# Designing a minibinder against chemotaxis protein CheX

The target was chemotaxis protein CheX from *Tranquillimonas rosea*, possibly a single domain of it.

Target sequence: MPDALLLSDRLDHAATAALHADLLARRGTALEVDGRKVTFLGTLAAQLLVSAKKTWAQDGLAFHITPSEDMAAQVDGLGLGEELLDGEAPR

Starting binder sequence: SSLVEALRRLRESGAKERVFSLARELRDSGFPIDPSAVMRILISILSRIDSNSAELARALDALGERVSDIDELERAVERLEREVERLARQ

Co-folded model of the target and the binder:
């Protein structure tokens, strides 16, 4: 089973730094990103996740985010729904 | 004009500085970054400031396709900002 990476509920500046380290540690393997607890998505965390999705795609590995409703709305508010959430509907 | 105001709000918010600072941090830590992805984030922030900035968004997107170095990309964005301000004064 691929490892799941649990996102914290507040993806602020400090959480973005921790997320960056967590993503680097998991590079090279298919990844499930669990965003079901997220209530606040900082813009820098969104930038990191976009970069990570492109990096995994370049590596030829699956990268899938399961968003909360709040996270999905904030991603869509940034105009990044297709880029990050491609075809996924939050529940 | 609304383009000049949108660019001023983007600069004054610090969002542009934070986006490029993070991009350099990711690059320096060995986490590859795509200049086009950086520009999409900037365009996304800009669209929340001013939804009528489609021409600027296209210009920014083109910069991300042409310029691979993050430091050069930032300078190119700054030159674009100055050009928009210059044309608005005509």
């Amino acid at each position: 089973m691929p490892d799941a990476l649990l996102l914290s509920d507040r993806l602020d500046h400090a959480a973005t730094a921790a997320l960056h380290a967590d993503l680097l540690a998991r590079r090279g393997t298919a990844l499930e990103v669990d965003g079901r607890k997220v209530t606040f998505l900082g813009t820098l965390a969104a930038q990191l996740l976009v970069s990570a999705k492109k990096t995994w795609a370049q590596d030829g590995l699956a990268f899938h985010i399961t968003p909360s409703e709040d996270m999905a709305a904030q991603v869509d508010g940034l105009g990044l729904g297709e880029e990050l959430l491609d075809g996924e509907a939050p529940r | 004009s609304s383009l000049v105001e949108a660019l001023r709000r983007l600069r004054e918010s610090g969002a542009k500085e934070r986006v490029f600072s993070l991009a350099r941090e990711l690059r320096d830590s060995g986490f590859p970054i795509d200049p086009s992805a950086v520009m999409r984030i900037l365009i996304s922030i800009l669209s929340r400031i001013d939804s009528n900035s489609a021409e600027l968004a296209r210009a920014l997107d083109a910069l991300g396709e042409r310029v691979s170095d993050i430091d050069e990309l930032e300078r190119a964005v700054e030159r674009l900002e100055r050009e928009v301000e210059r044309l608005a004064r005509q």

All structures and changes in binding described here were predicted by computation, and none was measured in the laboratory.

## Helix 2 and the following loop

Trial 1 introduced L26A into helix 2 of the binder. Per the model, binding moved downward relative to the starting design. L26 had rested against the target's H20 and L48, and the alanine variant could not be placed on the target with confidence. Shortening the side chain probably removed a useful piece of hydrophobic packing. The starting design remained the incumbent, the best design so far.

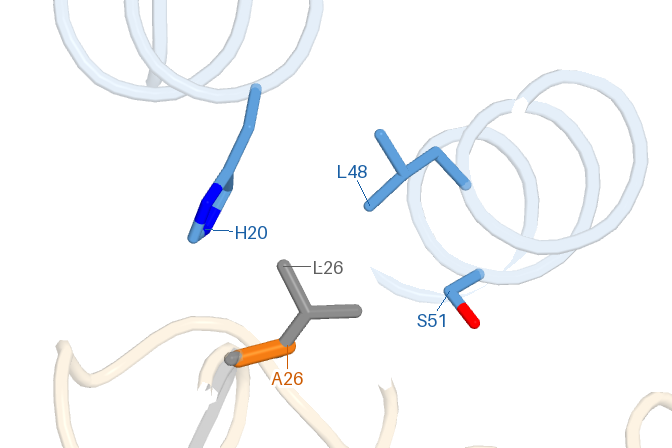
L26A beside target H20, L48 and S51, with the old side chain in gray, the new one in orange and target residues in blue. Throughout, dashed lines are the polar contacts of just the one model drawn; only those that persist from model to model count as bonds in the text.

Trial 2 made the replacement P32V in the loop after helix 2. Taken on its own, it appeared to favor predicted binding strongly. The proline had touched target R27 and T55, with a backbone hydrogen bond to T55. Valine formed backbone hydrogen bonds to both S51 and T55 and lay against K54, T55 and Q58. Unlike proline, valine has a backbone NH to donate, which may have helped the loop settle against this target helix. Nearby, binder S29 gained contact with target L24 and binder F31 with target T55, although some packing on the target's Q47, L80 and E83 was lost. The variant became the incumbent.

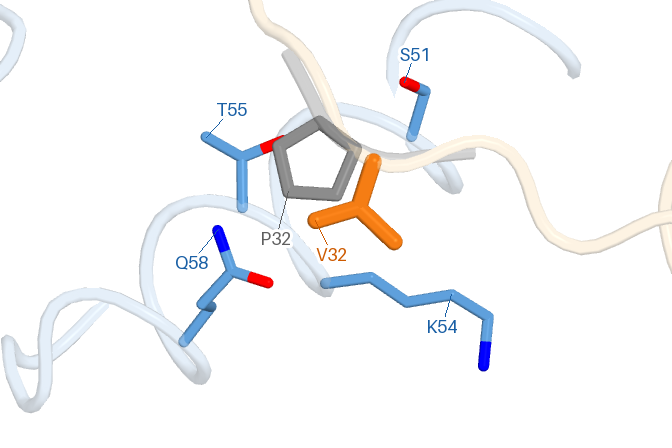
P32V with target S51, K54, T55 and Q58, the old binder superimposed on the new pose.

Trial 3 combined D34L in the loop with A37L and R40T in helix 3. For this variant, predicted affinity stayed about level with the incumbent's. The binder gave up two salt bridges, from D34 to target K54 and from R40 to target E83, but also shed the like-charge pairing of D34 with E83. L34 still touched K54, and L37 reached the target's Q47 and V50. New packing may have offset the lost charge pairs. None of the three was kept.

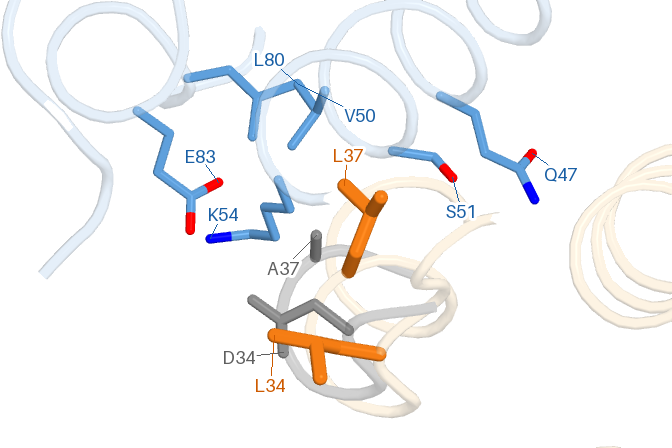
A37L and D34L near target Q47, V50, S51, K54, L80 and E83.

## Facing the target's Q47 and T43

Trial 4 tested V19I in helix 2. Modelled binding moved upward relative to the incumbent. Both residues made the same backbone hydrogen bond to target Q47, so the new contacts lay elsewhere: binder I41 regained target L80, and binder S44 formed a hydrogen bond to the backbone of target G77. The extra methyl group may have subtly adjusted how the binder's helices sat. V19I was carried forward.

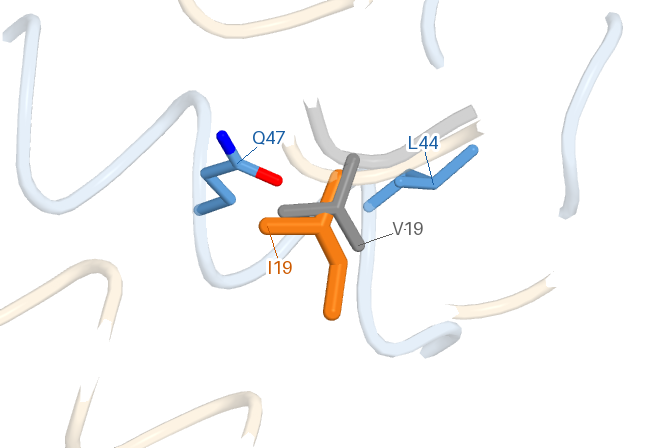
V19I beside target L44 and Q47.

Trial 5 placed A23Q one turn farther along the helix. By itself, the replacement appeared to disfavor predicted binding. Alanine had only grazed target Q47, whereas glutamine formed a hydrogen bond to it. Binder R40 also gained a bond to the backbone of target G79. However, binder I19 lost its backbone bond to Q47 and merely leaned against it. The glutamine may have competed for Q47, displacing a better interaction, and it was discarded.

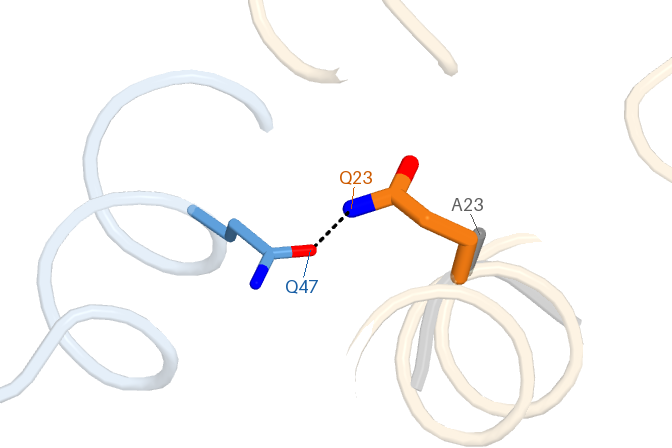
A23Q next to target Q47.

Trial 6 combined I45V and L46V in helix 3 with E78R in helix 5. The variant's expected affinity fell below the incumbent's. Binder I45 had packed against target T43, which the shorter valine scarcely reached, and the bond from binder S44 to target G77 disappeared. Binder positions 46 and 78 had no lasting target contact before or after. Looser packing was a plausible cause, as was valine's modest helix propensity, but the three effects could not be separated. The incumbent stood.

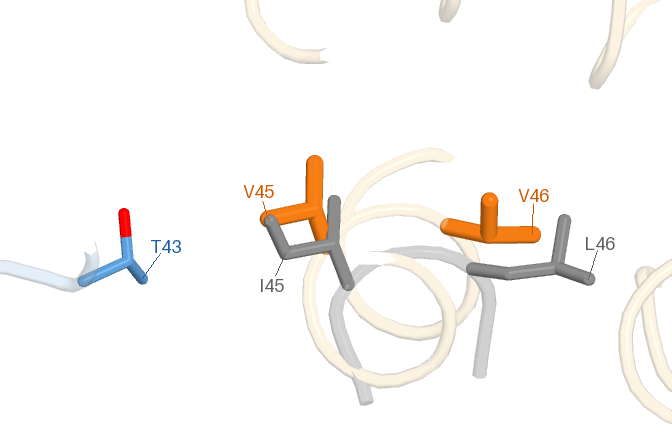
I45V and L46V, shown with target T43.

## Helix 4

Trial 7 reversed a charge with R66E. According to the model, binding moved neither up nor down. Neither side chain engaged the target steadily, which was consistent with this indifference to charge. The replacement was not kept.

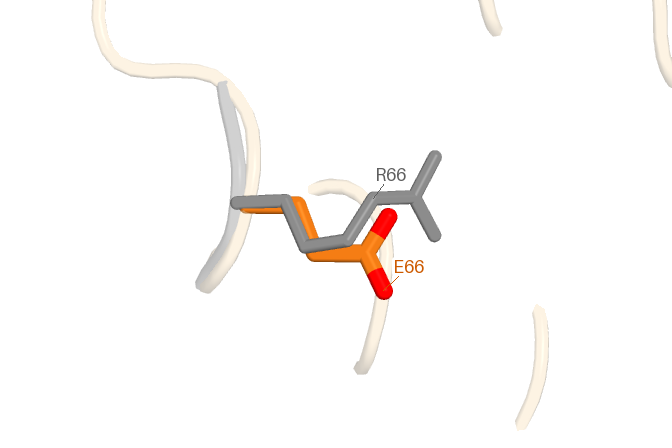
R66E, with no target residue near enough to be drawn.

## The loop and helix 3

Trial 8 introduced G30W into the loop. Taken alone, it appeared neutral for predicted binding. Glycine and tryptophan both made a backbone hydrogen bond to target R27, and the large ring added no steady contact. The position seemed to contribute through its main chain, and glycine stayed.

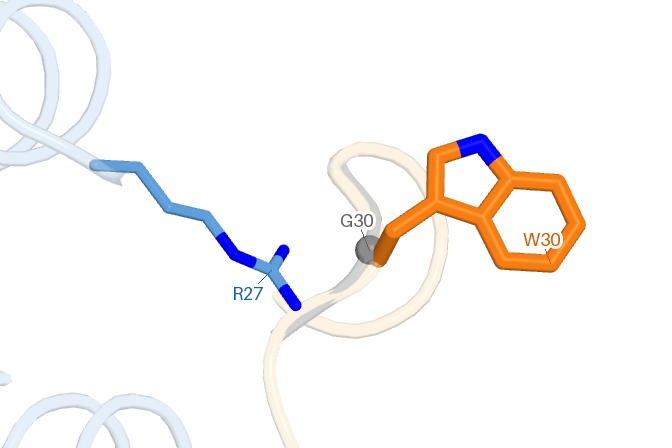
G30W beside target R27.

Trial 9 brought together F31L, D34V and S44V. Predicted affinity remained roughly level with the incumbent's. Binder F31 had covered the target's H20, L23, L24, L48, S51, A52 and T55, of which leucine retained only L24 and T55. V34 traded the salt bridge for packing on target V50 and K54, and binder A37 also met V50. V44 kept contact with target L78 but lost the bond to G77. Gains around V50 may have balanced the smaller footprint at position 31, so the trial did not show that phenylalanine was dispensable. The incumbent was retained.

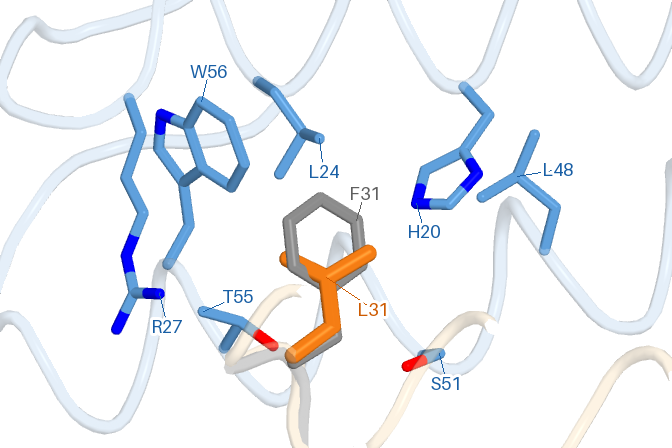
F31L among target H20, L24, R27, L48, S51, T55 and W56.

Trial 10 tested S44A in helix 3. Modelled binding showed no clear movement from the incumbent. Alanine preserved the contact with target L78 but had no hydroxyl to offer the backbone of G77. That hydrogen bond was apparently worth little, perhaps because water could satisfy the same groups. Serine remained in the incumbent.

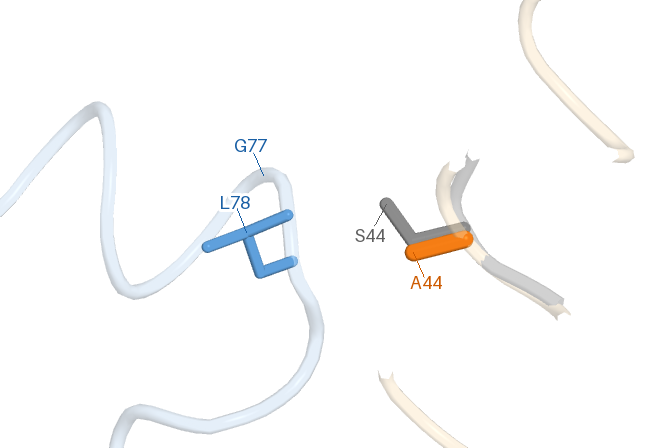
S44A beside target G77 and L78.

Trial 11 combined S44A with L3N in helix 1 and S53A in a loop. Taken as a set, the replacements appeared to favor predicted binding. A44 again touched target L78 without bonding to G77, while binder positions 3 and 53 made no steady target contact in either form. Since S44A alone had been neutral, the gain presumably involved one or both of the others, but the contacts did not explain it. All three entered the incumbent.

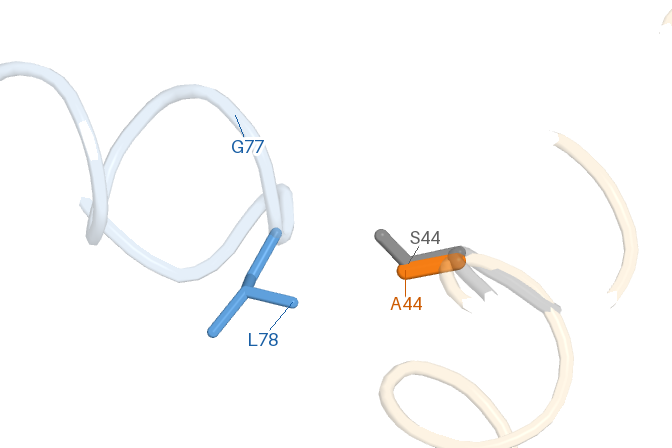
S44A, one of the three replacements, with target G77 and L78.

## The supporting helices and helix 2

Trial 12 made the replacement V77A in helix 5. Expected affinity fell relative to the incumbent. Neither residue had a lasting contact with the target, so the interface offered no explanation, although the smaller side chain may have weakened the binder's own packing. Valine was retained.

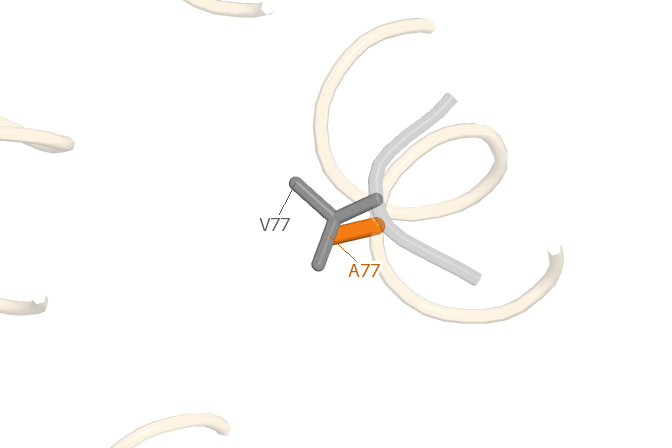
V77A, with no target residue close enough to show.

Trial 13 combined R18Y and L26Y in helix 2 with R48K in helix 3. Per the model, binding moved sharply downward. Y18 kept the contact with target L44 and added a hydrogen bond to H13, while Y26 touched target Q47 as well as H20 and L48. K48 lost the arginine's glancing contacts with target T43 and L78. Binder A37 gained target V50, but binder I45 came away from T43. The bulky rings may have shifted the binder on its site, though no single replacement could be blamed. The set was dropped.

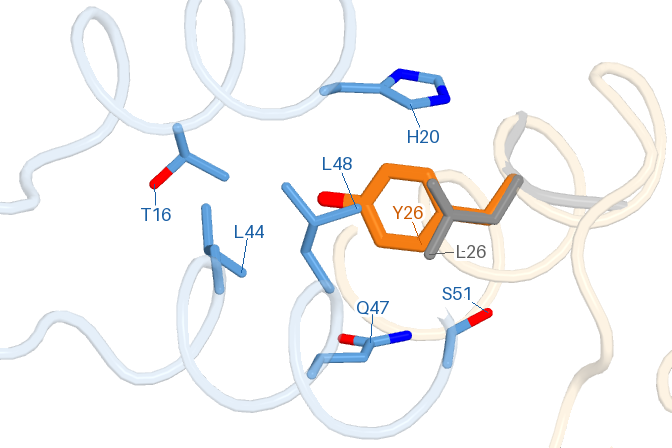
L26Y among target T16, H20, L44, Q47, L48 and S51.

Trial 14 introduced A59R into helix 4. On its own, it appeared to disfavor predicted binding. The position made no steady target contact with either side chain, leaving the decline unexplained by the interface. The incumbent kept its alanine.

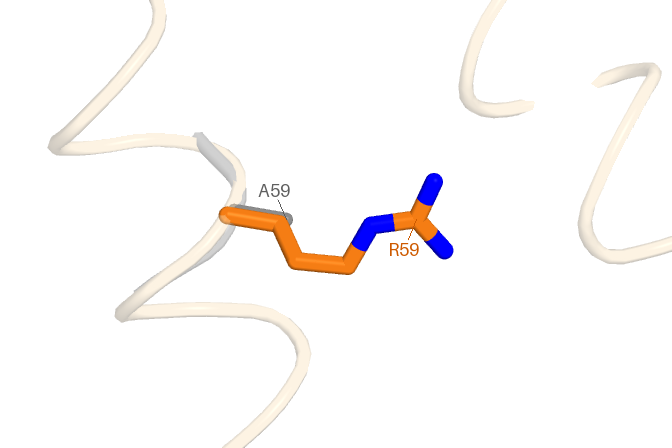
A59R, with no target residue within drawing range.

## Positions flanking F31

Trial 15 tested S29Q in helix 2. For this variant, predicted affinity stayed about level. Glutamine reproduced the serine's hydrogen bond to target H20 and its contact with L24, while binder F31 lost touch with target H20, L23 and L48. Either polar residue seemed able to serve H20, and serine stayed.

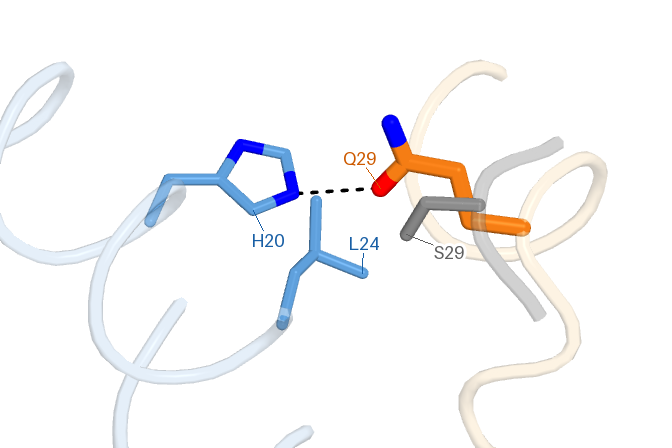
S29Q beside target H20 and L24.

Trial 16 restored the loop's proline with V32P. Modelled binding moved far downward relative to the incumbent. Proline kept the backbone hydrogen bond to target S51 and the packing on T55 and Q58, but lost the bond to T55 and the contact with K54. As in the starting design, it supported only one backbone bond where valine supported two, which strengthened the inference from trial 2. Valine was retained.

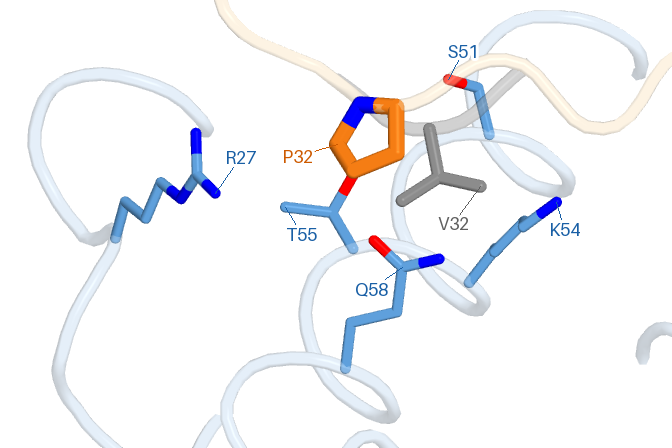
V32P with target R27, S51, K54, T55 and Q58.

## What the target wants from a binder

The best design was the incumbent from trial 11, carrying L3N, V19I, P32V, S44A and S53A. Its interface was modelled with confidence, and it was predicted to bind far better than the starting design.

Final binder sequence: SSNVEALRRLRESGAKERIFSLARELRDSGFVIDPSAVMRILIAILSRIDSNAAELARALDALGERVSDIDELERAVERLEREVERLARQ

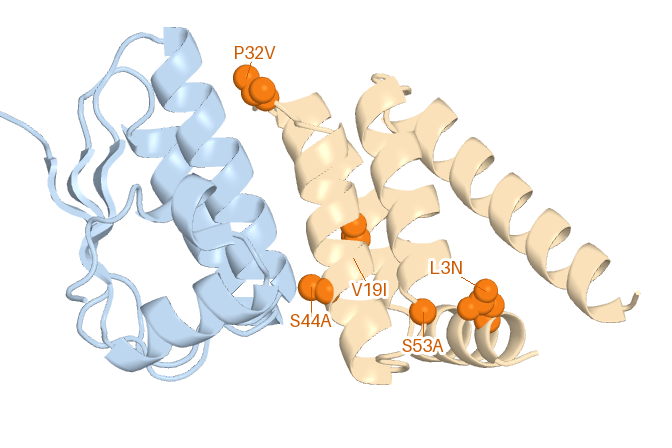
The final complex, with the target in pale blue, the binder in pale orange and the side chains that differ from the start as orange spheres.

The predictions most clearly favored valine over proline at binder position 32, with backbone hydrogen bonds to the target's S51 and T55. In helix 2 they favored leucine at 26 against target H20 and L48, isoleucine at 19 with its backbone bonded to target Q47, and alanine at 23. Position 29 accepted either polar partner tried for target H20.

Binder F31 covered the broadest patch of the target, while R18 and L22 lay on target L44, I41 on Q47 and L80, and I45 on T43. These side chains supplied much of the packing, although none was tested singly. The salt bridges from binder D34 and R40 could be exchanged for other contacts without predicted loss, and position 44 needed no hydroxyl beside target L78.

The predictions argued against proline at binder position 32, alanine at 26 and glutamine at 23. They also disfavored the combination that put tyrosines at 18 and 26, and the one that shortened residues 45 and 46. Away from the interface, V77A and A59R both lowered predicted binding, so a lack of target contact did not make a position safe to change.